# Side-chain replacements in a nanobody against a YlxR domain-containing protein

The starting design was a nanobody (VHH) modelled against a YlxR domain-containing protein from Bacillota, which it met mainly through CDR2 and CDR3.

Target sequence: MPVKPKKIPMRMCLGCGEMKPKKELVRVVRSKEGEINLDLTGKKAGRGAYICADAECLKKARKGRKLEKSFACRIDDEIYDSMEKELSGNEQ

Starting design: QLQLVESGGGLVQAGGSMRLSCAASGSSSGLMMGWHRQAPGKQRELVAAIFRSALEYDDSVKGRFTISRDNTKNTVYLQMNSLKVEDTAVYYCARNWLGSDDADYWGQGTQVTVSS

Backbone model:
């Protein structure tokens, strides 16, 4: 009999490869139209992948092409740059 | 332990403006924070969220509400403009889970009443 997972939803960060509570991860979504965006609330429709809430893990996933593999598509550098900026800055 | 206290609610005429504040008793830097509201007879709904430089809004408040954060004061704000009677609700500040509209720390709420 397989052991049931913890009550807290767990997902793997595509950057560092660690399983983490979903609430500590940010979702990256690919829409049906092929657009790739961060999804803060989980409400955006499409295929999701998870990374730590850290620009460094996004950079790791970028180097390993983990999002491209997960989404089965190319991701332009401009899209990565935009998402890294969102995760790196604080609003003033 | 994160504690959240909302302030700034009250009575306002339709078309008016109001600014809500959410003071955190611990560091909220790097956390996803959200404003939720619950109107009479309705379920609580997320209206705005902020994480780092990223912002998200419910369609019903886009262009009228602005969420912001001042990390030096450990405070999150909700600027509400062009208020409608339909905006009447108890507004809650919350630490939101990333990737969802669920939250694990809630303030006690502040009443906003918009009169016609």
């Amino acid at each position: 009999m397989p052991v049931k997972p913890k009550k807290i939803p767990m997902r793997m960060c595509l950057g560092c490869g660690e399983m983490k509570p979903k609430k500590e991860l940010v979702r990256v979504v690919r829409s049906k139209e092929g657009e790739i965006n961060l999804d803060l609330t989980g409400k955006k429709a499409g295929r999701g992948a998870y990374i730590c809430a850290d620009a460094e893990c996004l950079k790791k996933a970028r180097k390993g092409r983990k999002l491209e593999k997960s989404f089965a598509c190319r991701i332009d550098d401009e899209i990565y740059d935009s998402m890294e900026k969102e995760l790196s800055g604080n609003e003033q | 332990q994160l504690q959240l206290v909302e302030s700034g609610g009250g009575l306002v005429q339709a078309g008016g403006s109001m600014r809500l504040s959410c003071a955190a008793s611990g560091s909220s830097s790097g956390l996803m924070m959200g404003w939720h509201r619950q109107a009479p007879g309705k379920q609580r709904e997320l209206v705005a969220a902020i994480f780092r430089s990223a912002l998200e809004y419910d369609d019903s408040v886009k262009g009228r509400f602005t969420i912001s954060r001042d990390n030096t004061k450990n405070t999150v704000y909700l600027q509400m403009n062009s208020l409608k009677v339909e905006d009447t609700a108890v507004y809650y500040c919350a630490r939101n889970w990333l990737g969802s509209d669920d939250a694990d720390y809630w303030g006690q709420g502040t009443q906003v009443t918009v009169s016609s």

Numbering is sequential along each chain and follows no antibody scheme. All structures and outcomes here were computed, and none was measured in an experiment.

The nanobody sat around the target loop carrying L40 and T41. Its M32, F51, A54 and E56 surrounded target L40, while the backbone of G99, S100 and D101 in CDR3 hydrogen-bonded to the same loop. On one side, CDR2 reached target A53 and the helical residues E86 and L87. On the other, binder W97, L98 and D104 met the target stretch from K23 to L25.

## R52->K

Replacing R52 in CDR2 with lysine made the nanobody more likely to bind, by the model. Arginine had hydrogen-bonded to the backbone of target A53 and L87. Lysine kept both bonds and also settled against target L87 and G89, although binder D101 lost its backbone bond to target T41. The slimmer amine probably fitted this spot better than the broad guanidinium group. K52 was carried forward.

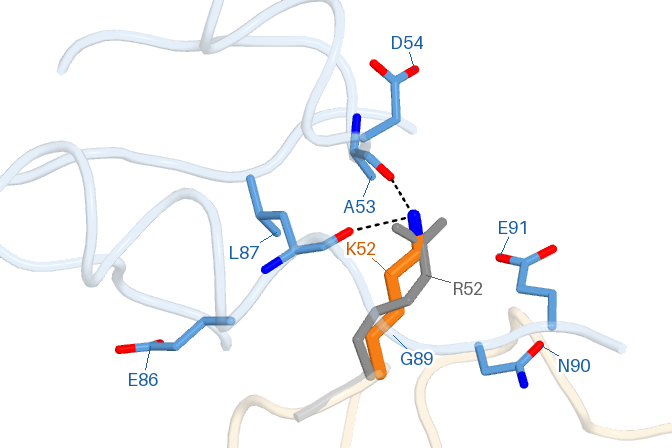
R52->K near target A53, L87 and G89, with the old side chain in gray, the new one in orange and target residues in blue. Each close-up shows one of several predicted models, with close polar atoms joined by dashes; the discussion ignores those that don't recur across predictions.

## E56->Y

Tyrosine in place of E56 in CDR2 was computed to be neutral. Glutamate had hydrogen-bonded to the backbone of target L40 and T41 and touched K44, but lay near the like charge of target D39. Tyrosine simply rested against L40 and T41. Elsewhere, binder S100 gained a backbone bond to target L40, and binder L46 lost contact with T41. Relief from repulsion may have offset the lost hydrogen bonds. E56 stayed.

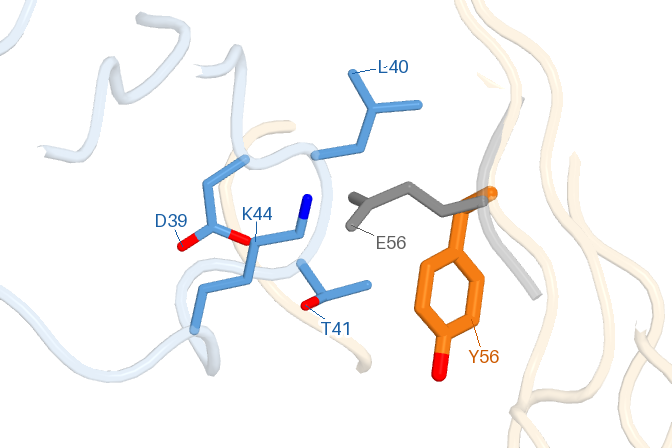
E56->Y beside target D39, L40, T41 and K44.

## K52->N

With K52->N, the variant was less likely to bind than the best design so far, by the model. Asparagine still bonded to the backbone of target L87 and touched G89, but gave up the bond to target A53 and the close fit against L87. It was probably too short to do all that lysine did, and K52 remained.

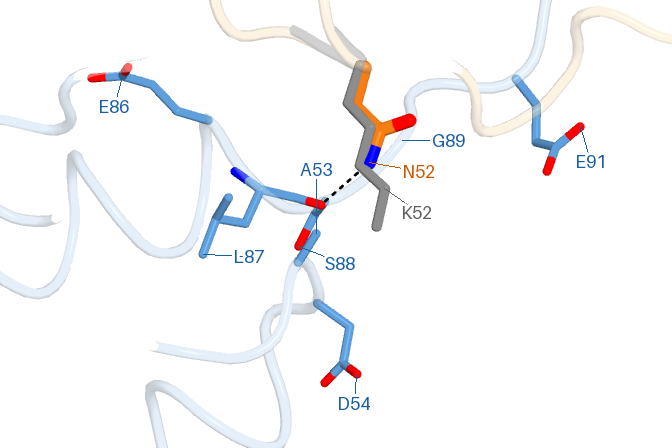
K52->N among target A53, L87 and G89.

## S100->W

The CDR3 replacement S100->W was computed to be strongly unfavorable. Serine had shared a backbone hydrogen bond with target T41. With tryptophan, the nanobody could not be placed reliably on the target, so its contacts were unknown. The double ring may have been hard to accommodate where the two backbones met. The replacement was dropped.

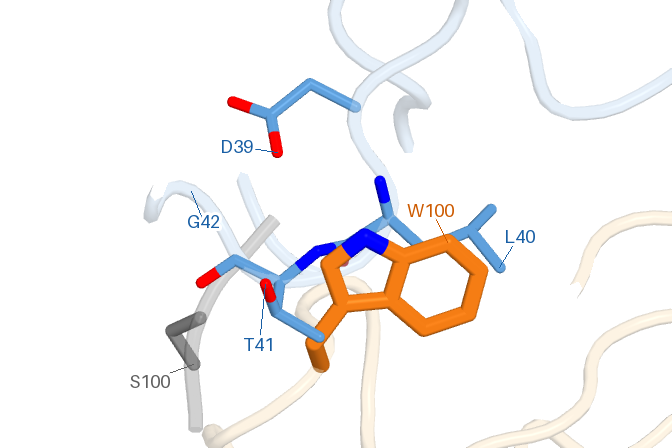
S100->W, with the variant laid onto the earlier design's pose, near target D39, L40, T41 and G42.

## S100->V

Valine at the same position left the nanobody about as likely to bind, by the model. The backbone bond to target T41 gave way to glancing contact with target K22, L40 and T41, while binder D101 gained a salt bridge to target K43. The gain and the loss may have cancelled out, and serine was retained.

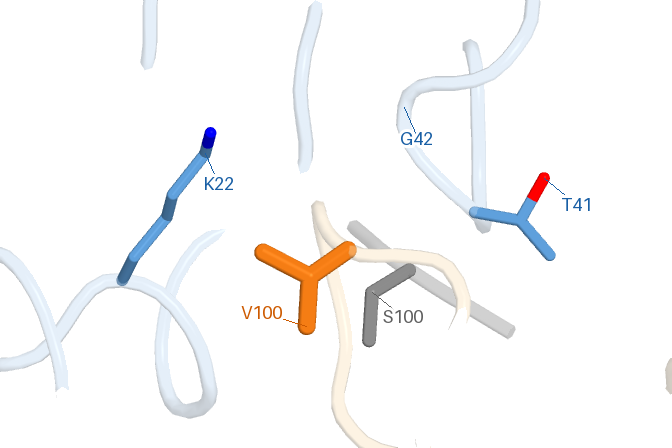
S100->V with target K22, T41 and G42.

## S29->I

In CDR1, S29->I was computed to be favorable. Neither serine nor isoleucine touched the target consistently, so direct contacts did not explain the result. Elsewhere, binder L98 came against target L40, and binder D101 formed a salt bridge with target K43, which suggested an indirect effect on how the loops sat. I29 joined K52 in the best design so far.

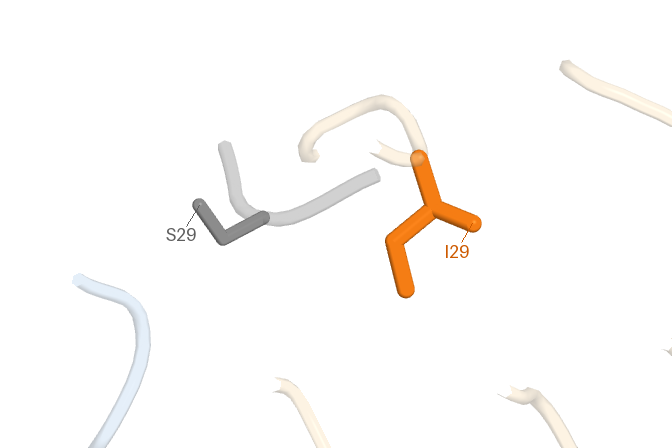
S29->I, with the old binder laid onto the new pose and no target residue close enough to draw.

## E56->V

By the model, E56->V made the nanobody far less likely to bind. Valine stayed against target L40 and T41 but lost glutamate's hydrogen bonds to them and its contact with target K44. Binder L98 also slipped away from target L40. Tyrosine had given up similar bonds without harm, so their loss alone was not the explanation. Perhaps a large ring could compensate by covering the loop, whereas a short, branched side chain could not. Glutamate was kept.

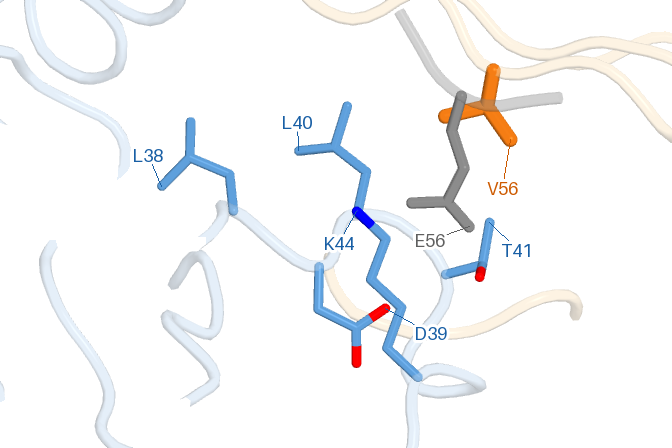
E56->V alongside target D39, L40, T41 and K44.

## L98->A

Trimming L98 in CDR3 to alanine was computed to be highly unfavorable. Leucine had lain against target L25, V26 and L40, a hydrophobic patch spanning a strand and the central loop. The alanine variant had no dependable modelled position. A lone methyl group probably could not cover that patch, leaving CDR3 without an anchor. L98 stayed in place.

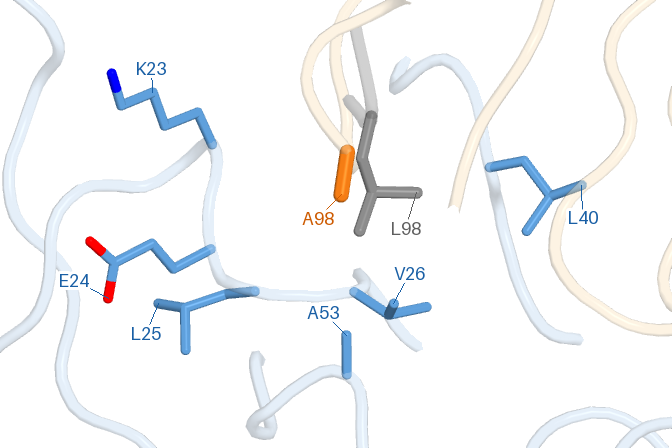
L98->A facing target L25, V26 and L40.

## W97->E

The variant with W97->E in CDR3 was more likely to bind, by the model. In the best design so far, tryptophan had no consistent contact with the target, whereas glutamate lay against target K23. An acidic group plausibly suited this lysine-bearing helix better than a bulky ring with no steady partner, although no salt bridge was seen. E97 was carried forward with I29 and K52.

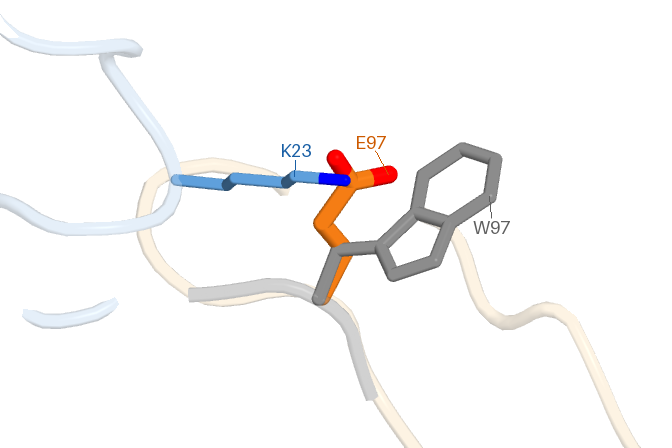
W97->E next to target K23.

## S100->Y

Changing S100 to tyrosine made little difference to the computed likelihood of binding. The backbone bond to target T41 was exchanged for contact with target K22. Binder E56 also gained contact with T41, while binder A54 lost a backbone bond to target E86. An aromatic ring could therefore be tolerated here, despite the result with tryptophan, but it brought no net gain and was not adopted.

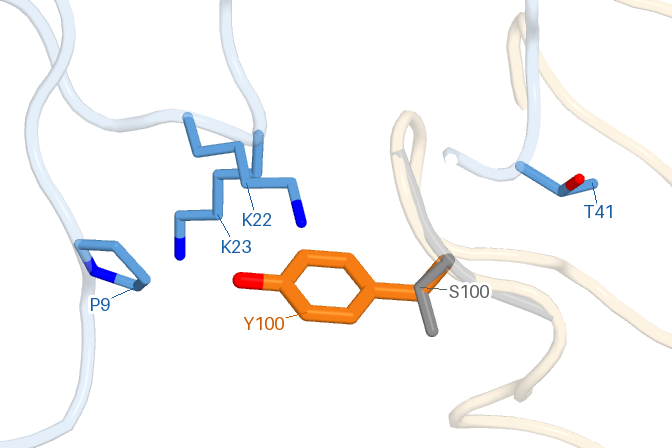
S100->Y with target P9, K22, K23 and T41.

## S53->G

The CDR2 replacement S53->G was computed to be neither favorable nor unfavorable. Glycine lost serine's close contact with target E86, but preserved the backbone hydrogen bond to it and added one to target G89. This position appeared to work mainly through its backbone. The best design so far kept S53.

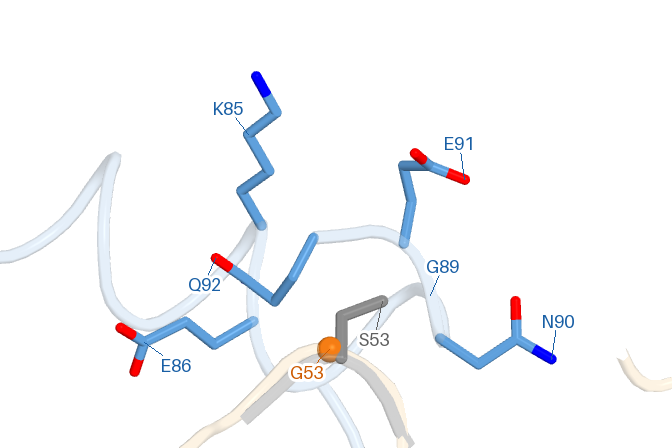
S53->G near target K85, E86 and G89.

## K52->H

Histidine at binder position 52 was computed to be unfavorable. In the best design so far, lysine bonded to the backbone of target A53 and lay along target L87 and E91. Histidine touched L87 and G89 without that bond. Its shorter, mostly uncharged side chain was probably a poor substitute for a flexible amine near an acidic residue, and lysine stayed.

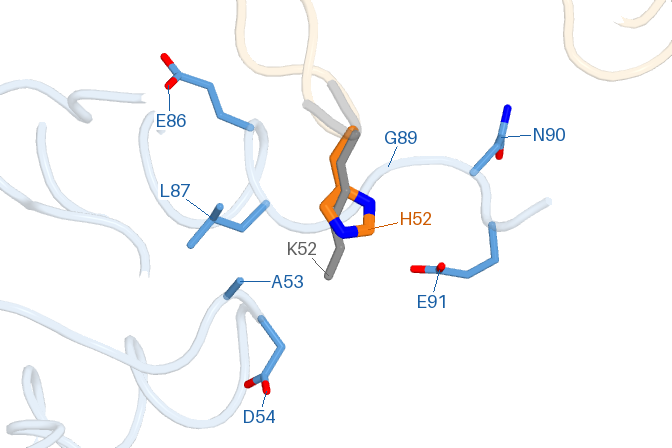
K52->H amid target A53, L87, G89 and E91.

## S53->Y

With tyrosine replacing S53, the nanobody was about as likely to bind as before, by the model. Tyrosine maintained both the backbone bond and the contact with target E86, and also reached target S88. Together with the glycine variant, this suggested that side-chain size mattered little here. The replacement was not carried forward.

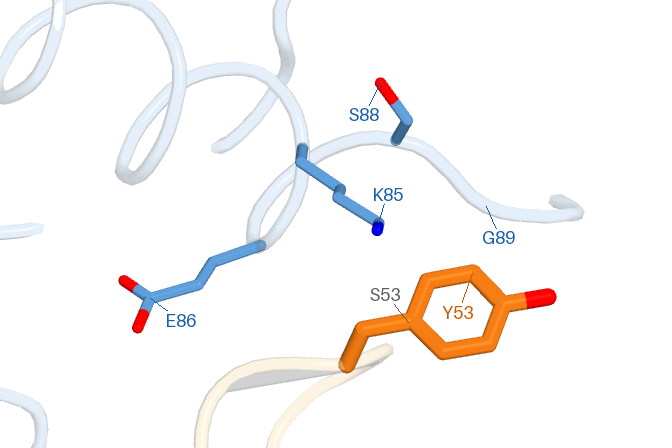
S53->Y beside target E86 and S88.

## L98->Q

L98->Q lowered the likelihood of binding, by the model. Glutamine hydrogen-bonded to the backbone of target K23 but abandoned leucine's contacts with target L25 and L40. Neither that bond nor a new contact between binder D101 and target T41 made up the difference. As with alanine, the likely cost was leaving the hydrophobic patch uncovered. Leucine was retained.

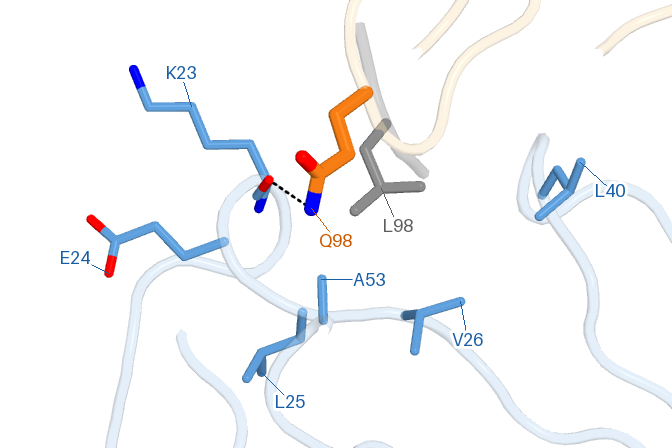
L98->Q near target K23, L25 and L40.

## K52->I

Exchanging K52 for isoleucine was computed to be unfavorable. Isoleucine held on to target L87 but lost the bond to the backbone of target A53 and the contact with E91. A branched hydrocarbon could apparently mimic part of lysine's stem, but had nothing to offer in place of its polar tip. The variant was set aside.

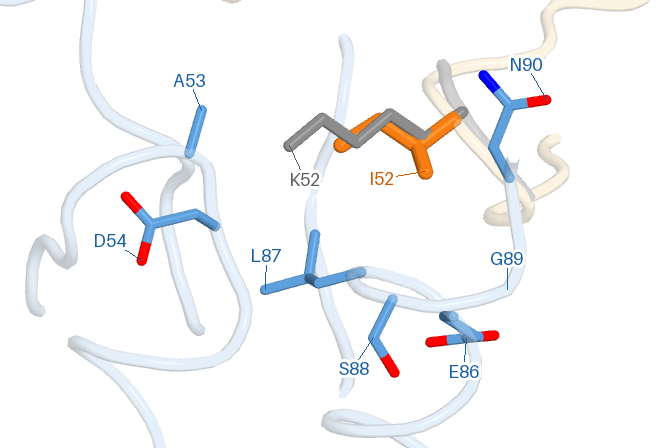
K52->I with target A53, L87 and G89.

## A54->N

The A54->N variant in CDR2 was much less likely to bind, by the model. Alanine had been tucked between target L40 and E86, with a backbone hydrogen bond to E86. No trustworthy arrangement of the complex emerged with asparagine. The larger, polar side chain may have crowded a space suited to a methyl group. A54 was kept.

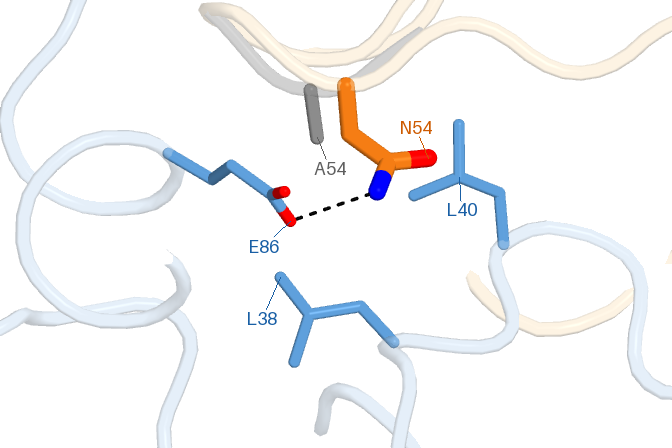
A54->N among target L38, L40 and E86.

## K52->L

Leucine in place of K52 was computed to be unfavorable. It rested against target L87 and G89, but could not hydrogen-bond to the backbone of target A53 and no longer touched E91. As with isoleucine, nonpolar contact alone seemed insufficient, and lysine remained.

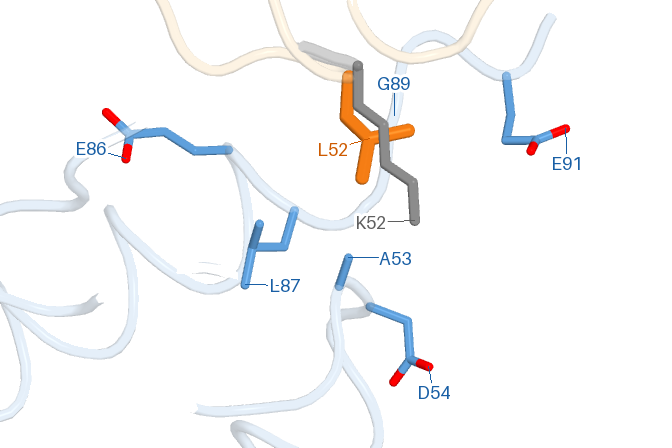
K52->L near target A53, L87, G89 and E91.

## S29->I, R52->K and W97->E together

The best design overall carried S29->I, R52->K and W97->E. By the model, it was far more likely to bind than the starting design, though its interface was predicted with only moderate confidence.

Final design: QLQLVESGGGLVQAGGSMRLSCAASGSSIGLMMGWHRQAPGKQRELVAAIFKSALEYDDSVKGRFTISRDNTKNTVYLQMNSLKVEDTAVYYCARNELGSDDADYWGQGTQVTVSS

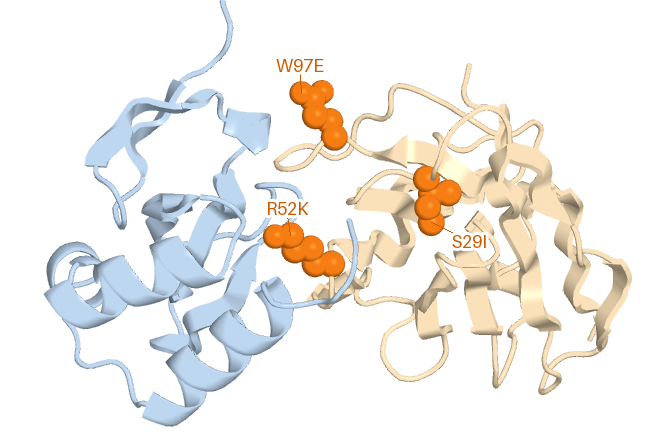
The whole final complex, with the target in pale blue, the binder in pale orange and the side chains that differ from the start as orange spheres.

The predictions favored a binder that enclosed target L40 with M32, F51, A54, E56 and L98, and paired the backbone of G99 and S100 with target L40 and T41. Binder position 98 called for a sizeable hydrophobic side chain, and position 54 for a small one. At position 56, glutamate and tyrosine served about equally. Position 52 did best with lysine, the only residue tried that both bonded to the backbone of target A53 and lay against L87. Glutamate was preferred to tryptophan at binder position 97, beside target K23, and isoleucine to serine at position 29, apparently for indirect reasons.

Binder position 53 tolerated both glycine and tyrosine, and position 100 accepted valine and tyrosine. The predictions argued against shrinking L98 or making it polar, against shorter or purely nonpolar side chains at 52, and strongly against asparagine at 54, valine at 56 and tryptophan at 100.